User: The target is a thioredoxin-like fold domain-containing protein from Salipaludibacillus, and the starting binder is a nanobody, with residues numbered straight along each chain.
Target: MDVKIYINSTINSKLFEKRVSDVMDQLGLQAEFISVDHSKASSQHPFYTPALYIDGNLISSGKVLSKEEILKCFL
Starting nanobody: DVQLVESGGGLVQPGGSLRLSCAASESIDPSVYMAWYRQGPGEQRELVAVITDDLVTVYADSVKGRFTISRDNAKNMVYLLMSNLRPEDTAVYYCNRIMGEPWGQGTQVTVSS

Modelled complex:
């Protein structure tokens, strides 16, 4: 499972990062967190942060998913 | 290592209700997600319900709206309230921390007329 999370320095991205990290720690999964504030990679992806990709598929963009929503992505 | 003992199973008619209990041998870490799983005859063990440290719940589609997971960390207990039971809910039910091992003996639930 390939999990990538695109974030910036906004409060919403920080909240999402914390929430996803906590869930993934419980599940024994690892994610790659990609900062778009200082990254050229954002020129191709995604238009809105925070964003969640699983196995190359865009799952969510521009939303702070709830813990329930995040769990449903991985369970 | 925390030991978990499941109880409350039994024989029940379709449409009936049961409350399963999971007793921990010592304090459940309040930061840990707890879960109920079940294994039907000839089937793989499947996740039924999860409850987080802050009491967020997630359910398998097959039981959503009929089952309720809860936890009482002060009593070292996790519960599964099962309502409107169906024959396909027949299984051995197990409690564990999410992604945890080892498994206890479980508690048998049999739904039959």
């Amino acid at each position: 499972m390939d999990v990538k999370i695109y974030i910036n320095s906004t409060i919403n991205s920080k909240l999402f990062e914390k929430r996803v990290s906590d869930v993934m720690d419980q599940l024994g999964l690892q994610a790659e967190f990609i900062s778009v504030d200082h990254s050229k990679a954002s020129s191709q992806h995604p238009f809105y942060t925070p964003a969640l990709y699983i196995d190359g598929n865009l799952i969510s963009s521009g939303k702070v998913l709830s813990k329930e929503e995040i769990l449903k992505c991985f369970l | 290592d925390v030991q978990l003992v499941e109880s409350g199973g039994g024989l029940v008619q379709p449409g009936g209700s049961l409350r399963l209990s999971c007793a921990a041998s010592e304090s459940i870490d309040p930061s840990v997600y707890m879960a109920w799983y079940r294994q039907g005859p000839g089937e793989q063990r499947e996740l039924v319900a999860v409850i987080t440290d802050d009491l967020v719940t997630v359910y398998a589609d097959s039981v959503k709206g009929r089952f309720t997971i809860s936890r009482d960390n002060a009593k070292n207990m996790v519960y599964l309230l099962m309502s409107n039971l169906r024959p396909e809910d027949t299984a051995v039910y197990y409690c564990n921390r999410i992604m945890g091992e080892p498994w206890g003996q479980g508690t048998q639930v049999t739904v039959s007329s």
Structures and outcomes here are all computed: a structure prediction model's interface score, not a laboratory assay, decides whether a mutation counts as better or worse, and real binding is unknown.
The first trial is Tyr33Glu, in CDR1 of the nanobody. What happens when that aromatic ring becomes a short acid?

Expert: Tyr33Glu is expected to hurt binding badly, so the parent sequence stays as it is. In the parent, the binder's Tyr33 packs its side chain on target Gln26 and Leu71, while its backbone hydrogen-bonds to Gln26. With Glu33 the model finds no dependable placement for the nanobody, so no replacement contacts can be read. A likely reason is that a charged side chain is a poor substitute for an aromatic ring against Leu71, which is greasy.

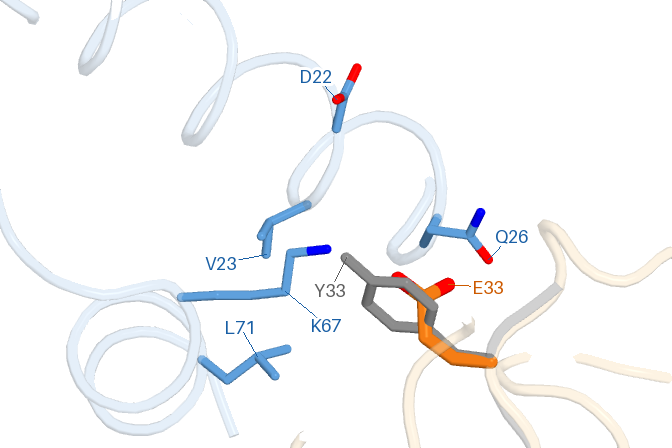
Tyr33Glu laid onto the parent's pose, with the old side chain in gray, the new one in orange and target residues Gln26, Lys67 and Leu71 among those in blue. Dashes in these pictures mark polar contacts in a single prediction; only those that persist from model to model count as bonds in the text.

User: Suppose position 33 keeps a greasy side chain but loses the ring, and CDR2 changes too: Tyr33Leu + Asp53Ile.

Expert: This pair scores far below the parent sequence, which is kept. Before the change, Tyr33 covers target Gln26 and Leu71, and the binder's Asp53 forms a salt bridge with target Lys67. Afterwards the predicted complex is too uncertain to say what either new residue touches. Isoleucine has no charge to offer Lys67, which probably matters, but the trial can't divide the loss between the two mutations.

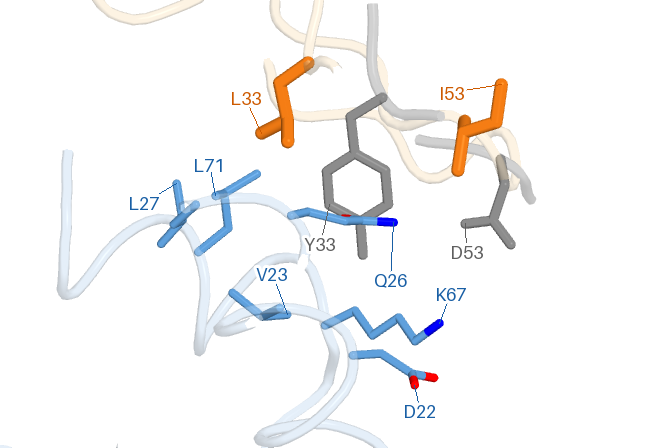
Tyr33Leu + Asp53Ile, shown with target residues Gln26, Lys67 and Leu71.

User: Next, Tyr33Asn on its own. Asparagine is polar but uncharged.

Expert: It is expected to hurt, and by a large margin; the parent sequence still has Tyr33. The tyrosine's packing on target Gln26 and Leu71 has no visible successor, because the model doesn't commit to a binding arrangement with Asn33. Removing the negative charge is therefore not enough to rescue this position. Asparagine is small and polar, and probably cannot cover Leu71 as the ring does.

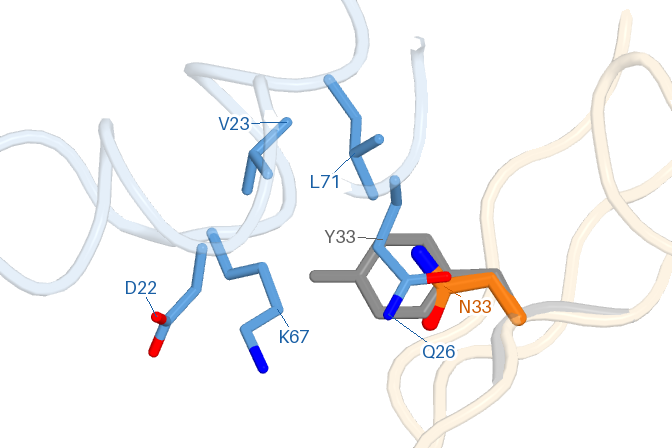
Tyr33Asn laid onto the parent's pose, near target residues Gln26, Lys67 and Leu71.

User: Now CDR2 alone: Asp53Asn. The size hardly changes, but the charge goes.

Expert: Asp53Asn scores below the parent sequence, a plain loss though not a collapse, and Asp53 is retained. The aspartate forms a salt bridge with target Lys67; Asn53 makes only marginal contact with that lysine. Since the two side chains are so alike in size, the missing negative charge is the likely cause. The binder's neighbouring Asp54 also pairs with Lys67 in the parent, yet its presence doesn't prevent the predicted loss.

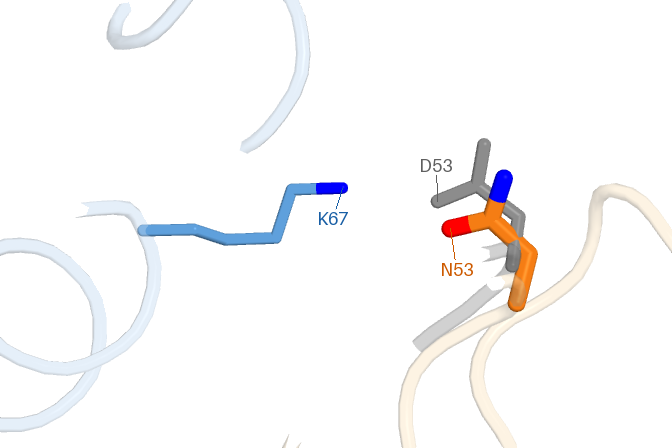
Asp53Asn beside target residue Lys67.

User: The following trial joins two loops: Tyr33Thr + Val56Gln.

Expert: The pair is expected to hurt severely, and neither mutation is carried forward. Tyr33 had been packing on target Gln26 and Leu71, and the binder's Val56 on target Lys67 and Glu68. No trustworthy interface is predicted for the double mutant. Threonine is much smaller than tyrosine, so lost coverage at 33 is a plausible contributor, but what Val56Gln does by itself stays unknown.

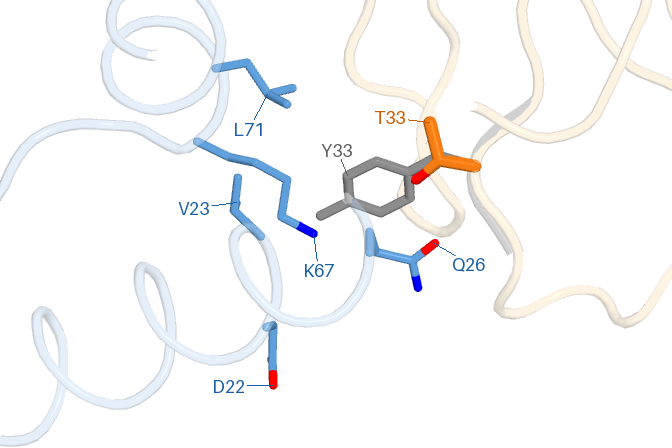
Tyr33Thr laid onto the parent's pose, with target residues Gln26, Lys67 and Leu71.

User: What about Val56Ile + Ile98Ala? One side chain in CDR2 grows while one in CDR3 shrinks.

Expert: Together they score above the parent sequence, so Ile56 and Ala98 become part of the new parent. The contacts near the mutations don't obviously improve: Ile56 still packs on target Glu68 but no longer on Lys67, and Ala98 only grazes Gln26 and Leu27, where Ile98 had packed. The gains appear at their neighbours. The binder's Val58 now also packs on target Lys72, and the backbone of its Met99 hydrogen-bonds with the backbone of Gln26. Perhaps the smaller Ala98 lets CDR3 settle closer, but the trial doesn't show which mutation brings the benefit.

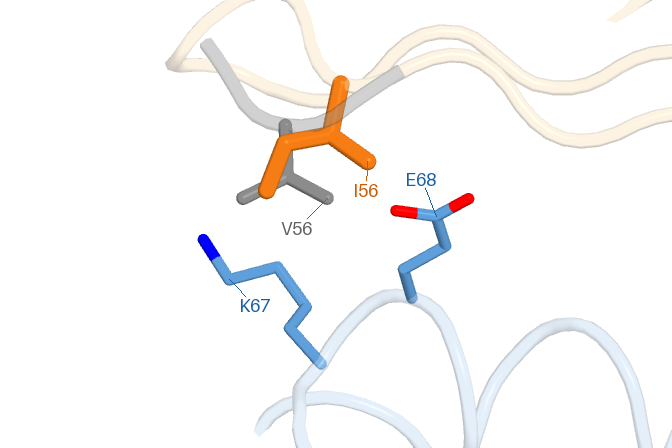
Val56Ile in CDR2, with target residues Lys67 and Glu68.

User: From that new parent, take Tyr33Asn + Ala98Glu.

Expert: This one falls far below the parent sequence, which keeps Tyr33 and Ala98. The tyrosine's contacts with target Gln26 and Leu71 are given up, and Glu98 replaces an alanine that was only lightly touching Gln26 and Leu27. The model can't place the result with confidence. Asn33 has already been predicted to be very damaging alone, which may be enough to account for the drop; the effect of Glu98 can't be separated from it.

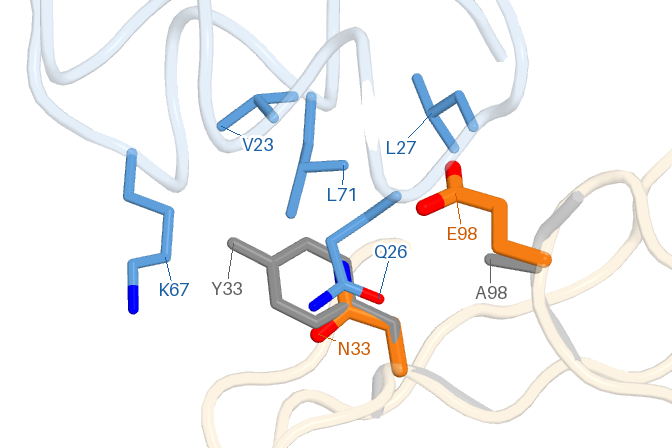
Tyr33Asn + Ala98Glu laid onto the parent's pose, around target residues Gln26, Leu27 and Leu71.

User: Glu101Gly is also in CDR3, but Glu101 has no steady contact with the target. Does it matter?

Expert: It is expected to help, and Gly101 joins the parent sequence. The contacts don't explain why: neither Glu101 nor Gly101 holds on to any target residue consistently. One possibility is that glycine, having no side chain, changes how freely the CDR3 loop can arrange itself, but that is only a guess. The trial does show that a position away from the direct contacts can still shift the prediction.

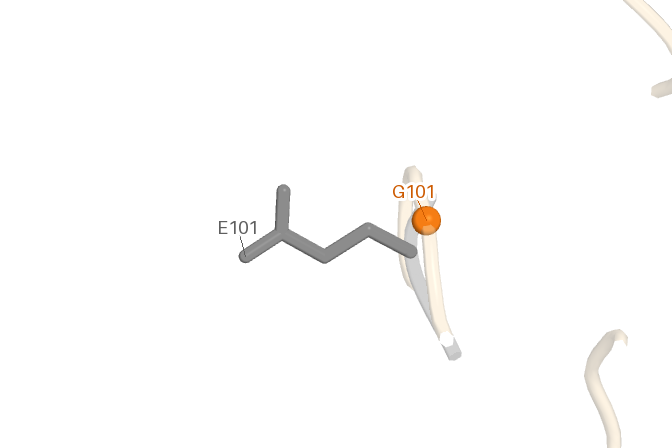
Glu101Gly in CDR3, with no target residue close enough to be drawn.

User: Staying in CDR3, try Ala98Leu + Met99Ser, which moves the bulk from one residue to the one before it.

Expert: The swap scores below the parent sequence, so Ala98 and Met99 remain. Leu98 does pack on target Gln26 and Leu27, and the binder's Tyr33 gains packing on target Lys67. Ser99 keeps the backbone hydrogen bond with Gln26 but loses methionine's side-chain packing on Gln26 and Leu27. Serine's small, polar side chain may be the weak point, though the two mutations were not tested apart. More contact at 98 is evidently not enough to lift the score.

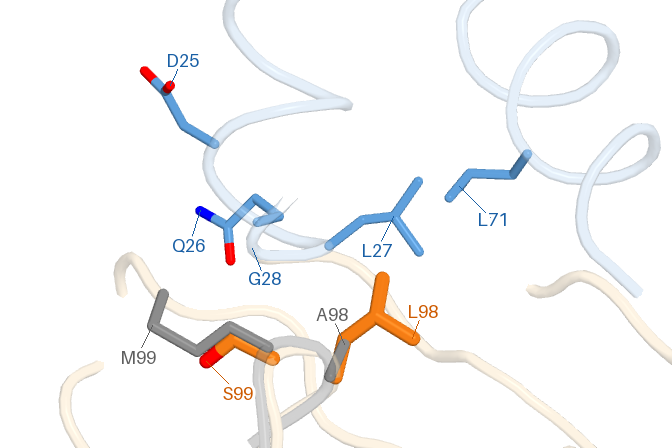
Met99Ser + Ala98Leu, with target residues Gln26 and Leu27 among those drawn.

User: Tyr33His + Ile56Glu keeps a ring of sorts at 33 and puts an acid at 56.

Expert: It is expected to hurt badly, and the parent sequence is unchanged. Tyr33 was packing on target Gln26 and Leu71, and Ile56 on target Glu68. Neither new residue has contacts that can be trusted. Glu56 would bring negative charge towards the target's Glu68, a likely source of repulsion, although Lys67 is also nearby. Histidine's own effect remains unresolved because it was not tried alone.

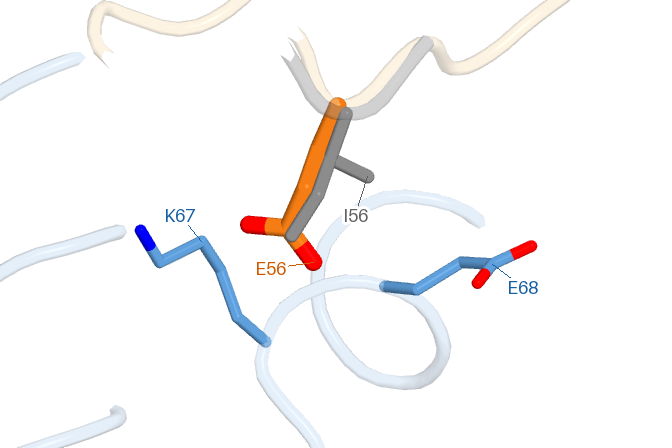
Ile56Glu laid onto the parent's pose, next to target residues Lys67 and Glu68.

User: Leucine returns at 33 with a different partner: Tyr33Leu + Tyr59Val.

Expert: Again the score lands far below the parent sequence, and both tyrosines stay. Tyr33 is a central contact, on target Gln26 and Leu71, whereas the binder's Tyr59 merely brushes target Leu75. The complex is no longer predicted with any assurance. Leucine is greasy but lacks an aromatic ring, so greasiness alone may not satisfy position 33. Both leucine trials carried a second mutation, however, so that remains an inference.

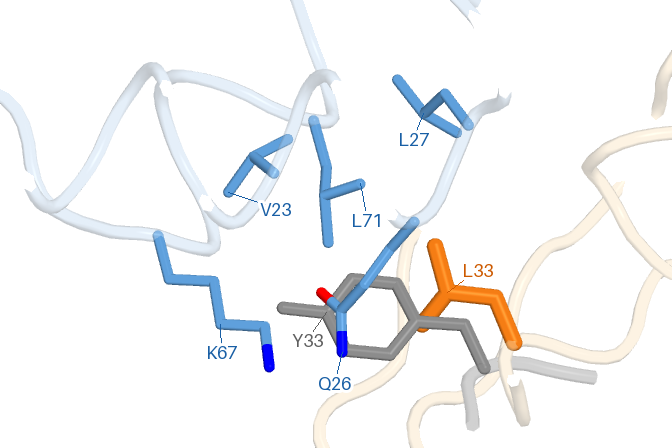
Tyr33Leu near target residues Gln26, Lys67 and Leu71.

User: Ser31Gln changes another CDR1 residue that meets Gln26. Does the longer side chain alter anything?

Expert: Hardly: Ser31Gln scores level with the parent sequence, and Ser31 is kept. The contact is the same before and after, a hydrogen bond from the binder's backbone at position 31 to target Gln26. Because the backbone makes it, the side chain can probably change without losing it.

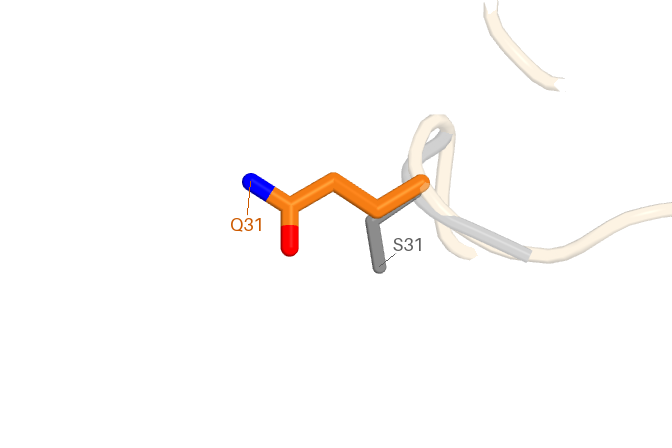
Ser31Gln in CDR1, with no target residue close enough to be drawn.

User: Then Val58Arg + Tyr59Ile, at the end of CDR2.

Expert: The pair is expected to hurt strongly, leaving Val58 and Tyr59 in the parent sequence. Val58 packs on target Glu68, Leu71, Lys72 and Leu75; Arg58 keeps only the two leucines. Ile59 has no steady contact, where Tyr59 had a slight one with Leu75. Tyr33 also loses its packing on Leu71. A long, charged arginine probably fits this greasy patch poorly, especially with the positive Lys72 close by, but Tyr59Ile may contribute too.

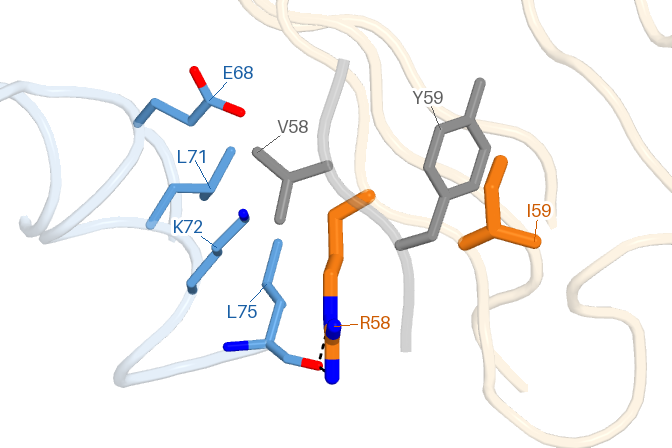
Val58Arg + Tyr59Ile, with target residues Glu68, Leu71, Lys72 and Leu75.

User: Back to position 33 with a single mutation, Tyr33Gln. It is longer than asparagine.

Expert: The extra length doesn't save it: Tyr33Gln scores far below the parent sequence, and Tyr33 stays. Its packing on target Gln26 and Leu71 is replaced by nothing the model can place reliably. Glutamine is polar and has no ring, which probably makes it a poor cover for Leu71.

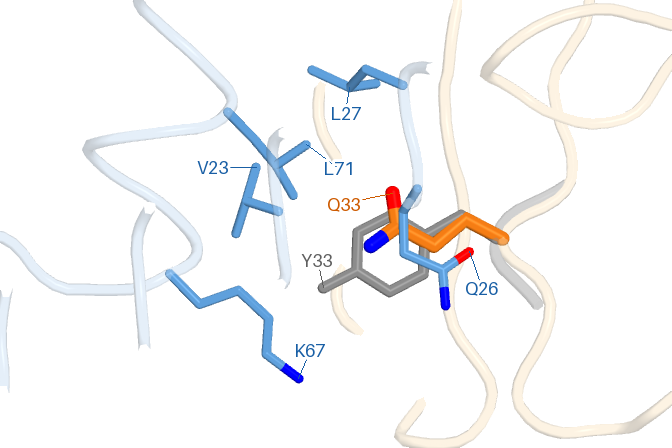
Tyr33Gln laid onto the parent's pose, with target residues Gln26, Lys67 and Leu71.

User: Tyr33Trp + Met99Ala puts a larger aromatic at 33 and trims CDR3.

Expert: The score is about even with the parent sequence, so nothing is carried forward. Trp33 keeps the backbone hydrogen bond to target Gln26 and packs on Val23, Gln26, Lys67 and Leu71, a wider reach than tyrosine's. Ala99 keeps its backbone bond with Gln26 and its packing on Leu27, but not its packing on Gln26. The binder's Val50 also gains contact with Leu71. An aromatic ring at 33 seems to be what keeps the interface together, though this pair alone can't say whether a gain at one site hides a loss at the other.

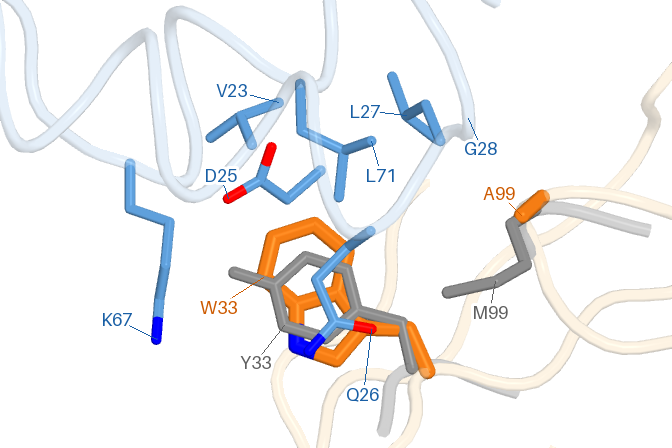
Tyr33Trp + Met99Ala, with target residues Val23, Gln26, Leu27 and Leu71 among those drawn.

User: And Ile56Leu, a change of shape with no change in greasy character?

Expert: No real difference is expected, and Ile56 remains in the parent sequence. Ile56 packs on target Glu68; Leu56 packs there and on Lys67 as well. The two side chains are similar in size and polarity, which probably explains the tie. The added Lys67 contact brings no predicted advantage.

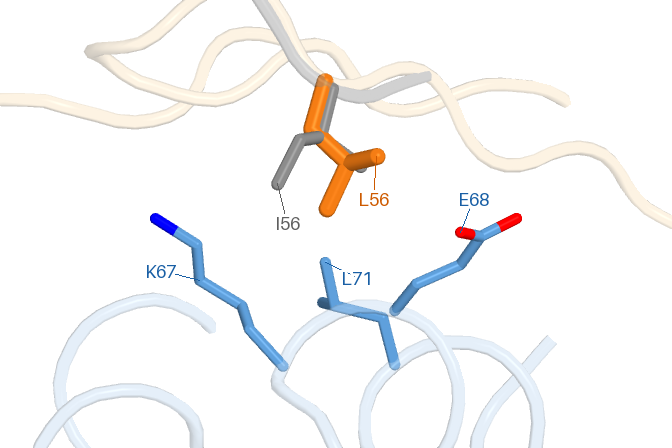
Ile56Leu beside target residues Lys67, Glu68 and Leu71.

User: Tyr33Ser + Ala98Glu is next, with a very small residue at 33.

Expert: It is expected to be heavily damaging, and the parent sequence holds. Tyr33's packing on target Gln26 and Leu71 goes, as does Ala98's light touch on Gln26 and Leu27, and no firm binding arrangement takes their place. Serine is too small to cover what tyrosine covers, a likely part of the problem. Glu98 has again arrived with a mutation at 33, so its share is still unknown.

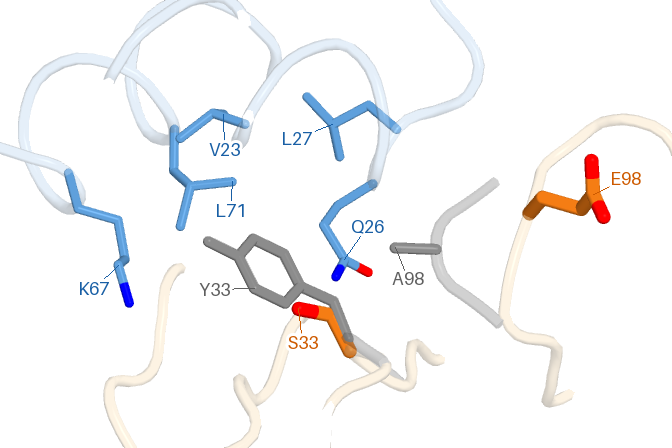
Tyr33Ser + Ala98Glu laid onto the parent's pose, with target residues Gln26, Leu27 and Leu71.

User: Finally, Tyr33Trp by itself, with Met99 left alone.

Expert: Tyr33Trp alone matches the parent sequence in score, so Tyr33 stays. Trp33 makes the same wider set of contacts, on target Val23, Gln26, Lys67 and Leu71, and keeps the backbone hydrogen bond to Gln26. Val50 again reaches Leu71. Another large aromatic therefore seems acceptable here, but its extra contacts earn nothing more. Since the score is level with or without Met99Ala, trimming Met99 appears tolerable when Trp33 is present.

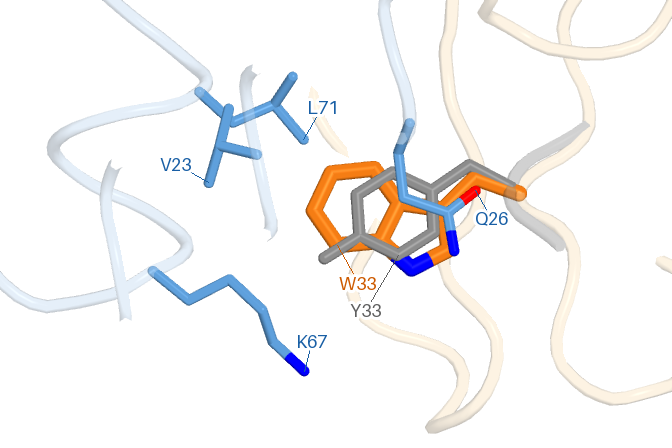
Tyr33Trp with target residues Val23, Gln26, Lys67 and Leu71.

User: Which sequence is best overall, and what does this target want from a binder?

Expert: The best is the parent sequence carrying Val56Ile, Ile98Ala and Glu101Gly, which is predicted to be far better than the start, with moderate confidence in its interface.
Final nanobody: DVQLVESGGGLVQPGGSLRLSCAASESIDPSVYMAWYRQGPGEQRELVAVITDDLITVYADSVKGRFTISRDNAKNMVYLLMSNLRPEDTAVYYCNRAMGGPWGQGTQVTVSS

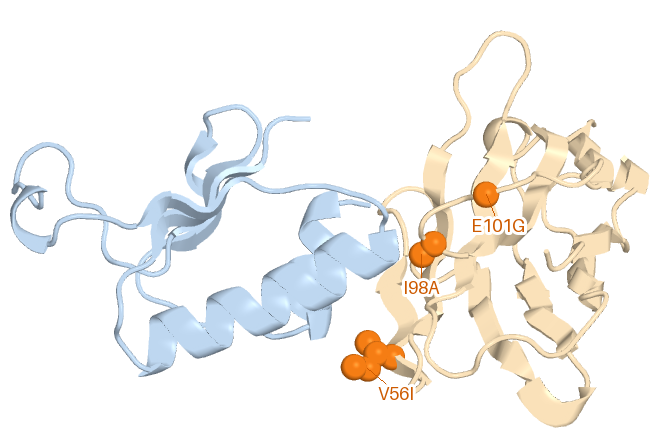
The whole final complex, with the target in pale blue, the nanobody in pale orange and the changed side chains as orange spheres.

The predictions favor a large aromatic at position 33, set against target Gln26 and Leu71. Tyrosine and tryptophan score alike, while glutamate, asparagine and glutamine each fail badly alone. Leucine, threonine, serine and histidine fail only in pairs, so the case against them is less certain.

Position 53 wants a negative charge for target Lys67, with Asp54 alongside it; losing that charge at 53 alone is predicted to hurt. Position 56 suits a medium-sized greasy residue, isoleucine or leucine, against Glu68. Position 58 appears to want a compact greasy one over Leu71 and Leu75, and arginine there looks risky, though it was tested only with Tyr59Ile.

In CDR3, small Ala98 and Gly101 belong to the best design, but Ala98's benefit is tied to Ile56 and Gly101's has no contact to explain it. Met99 packs on Gln26 and Leu27; serine there looks unfavorable alongside Leu98, while alanine is tolerated with Trp33. At position 31 the backbone does the work, so the side chain has some freedom. Above all, avoid giving up the aromatic at 33 or the charge at 53, and don't assume that more contacts mean a better prediction.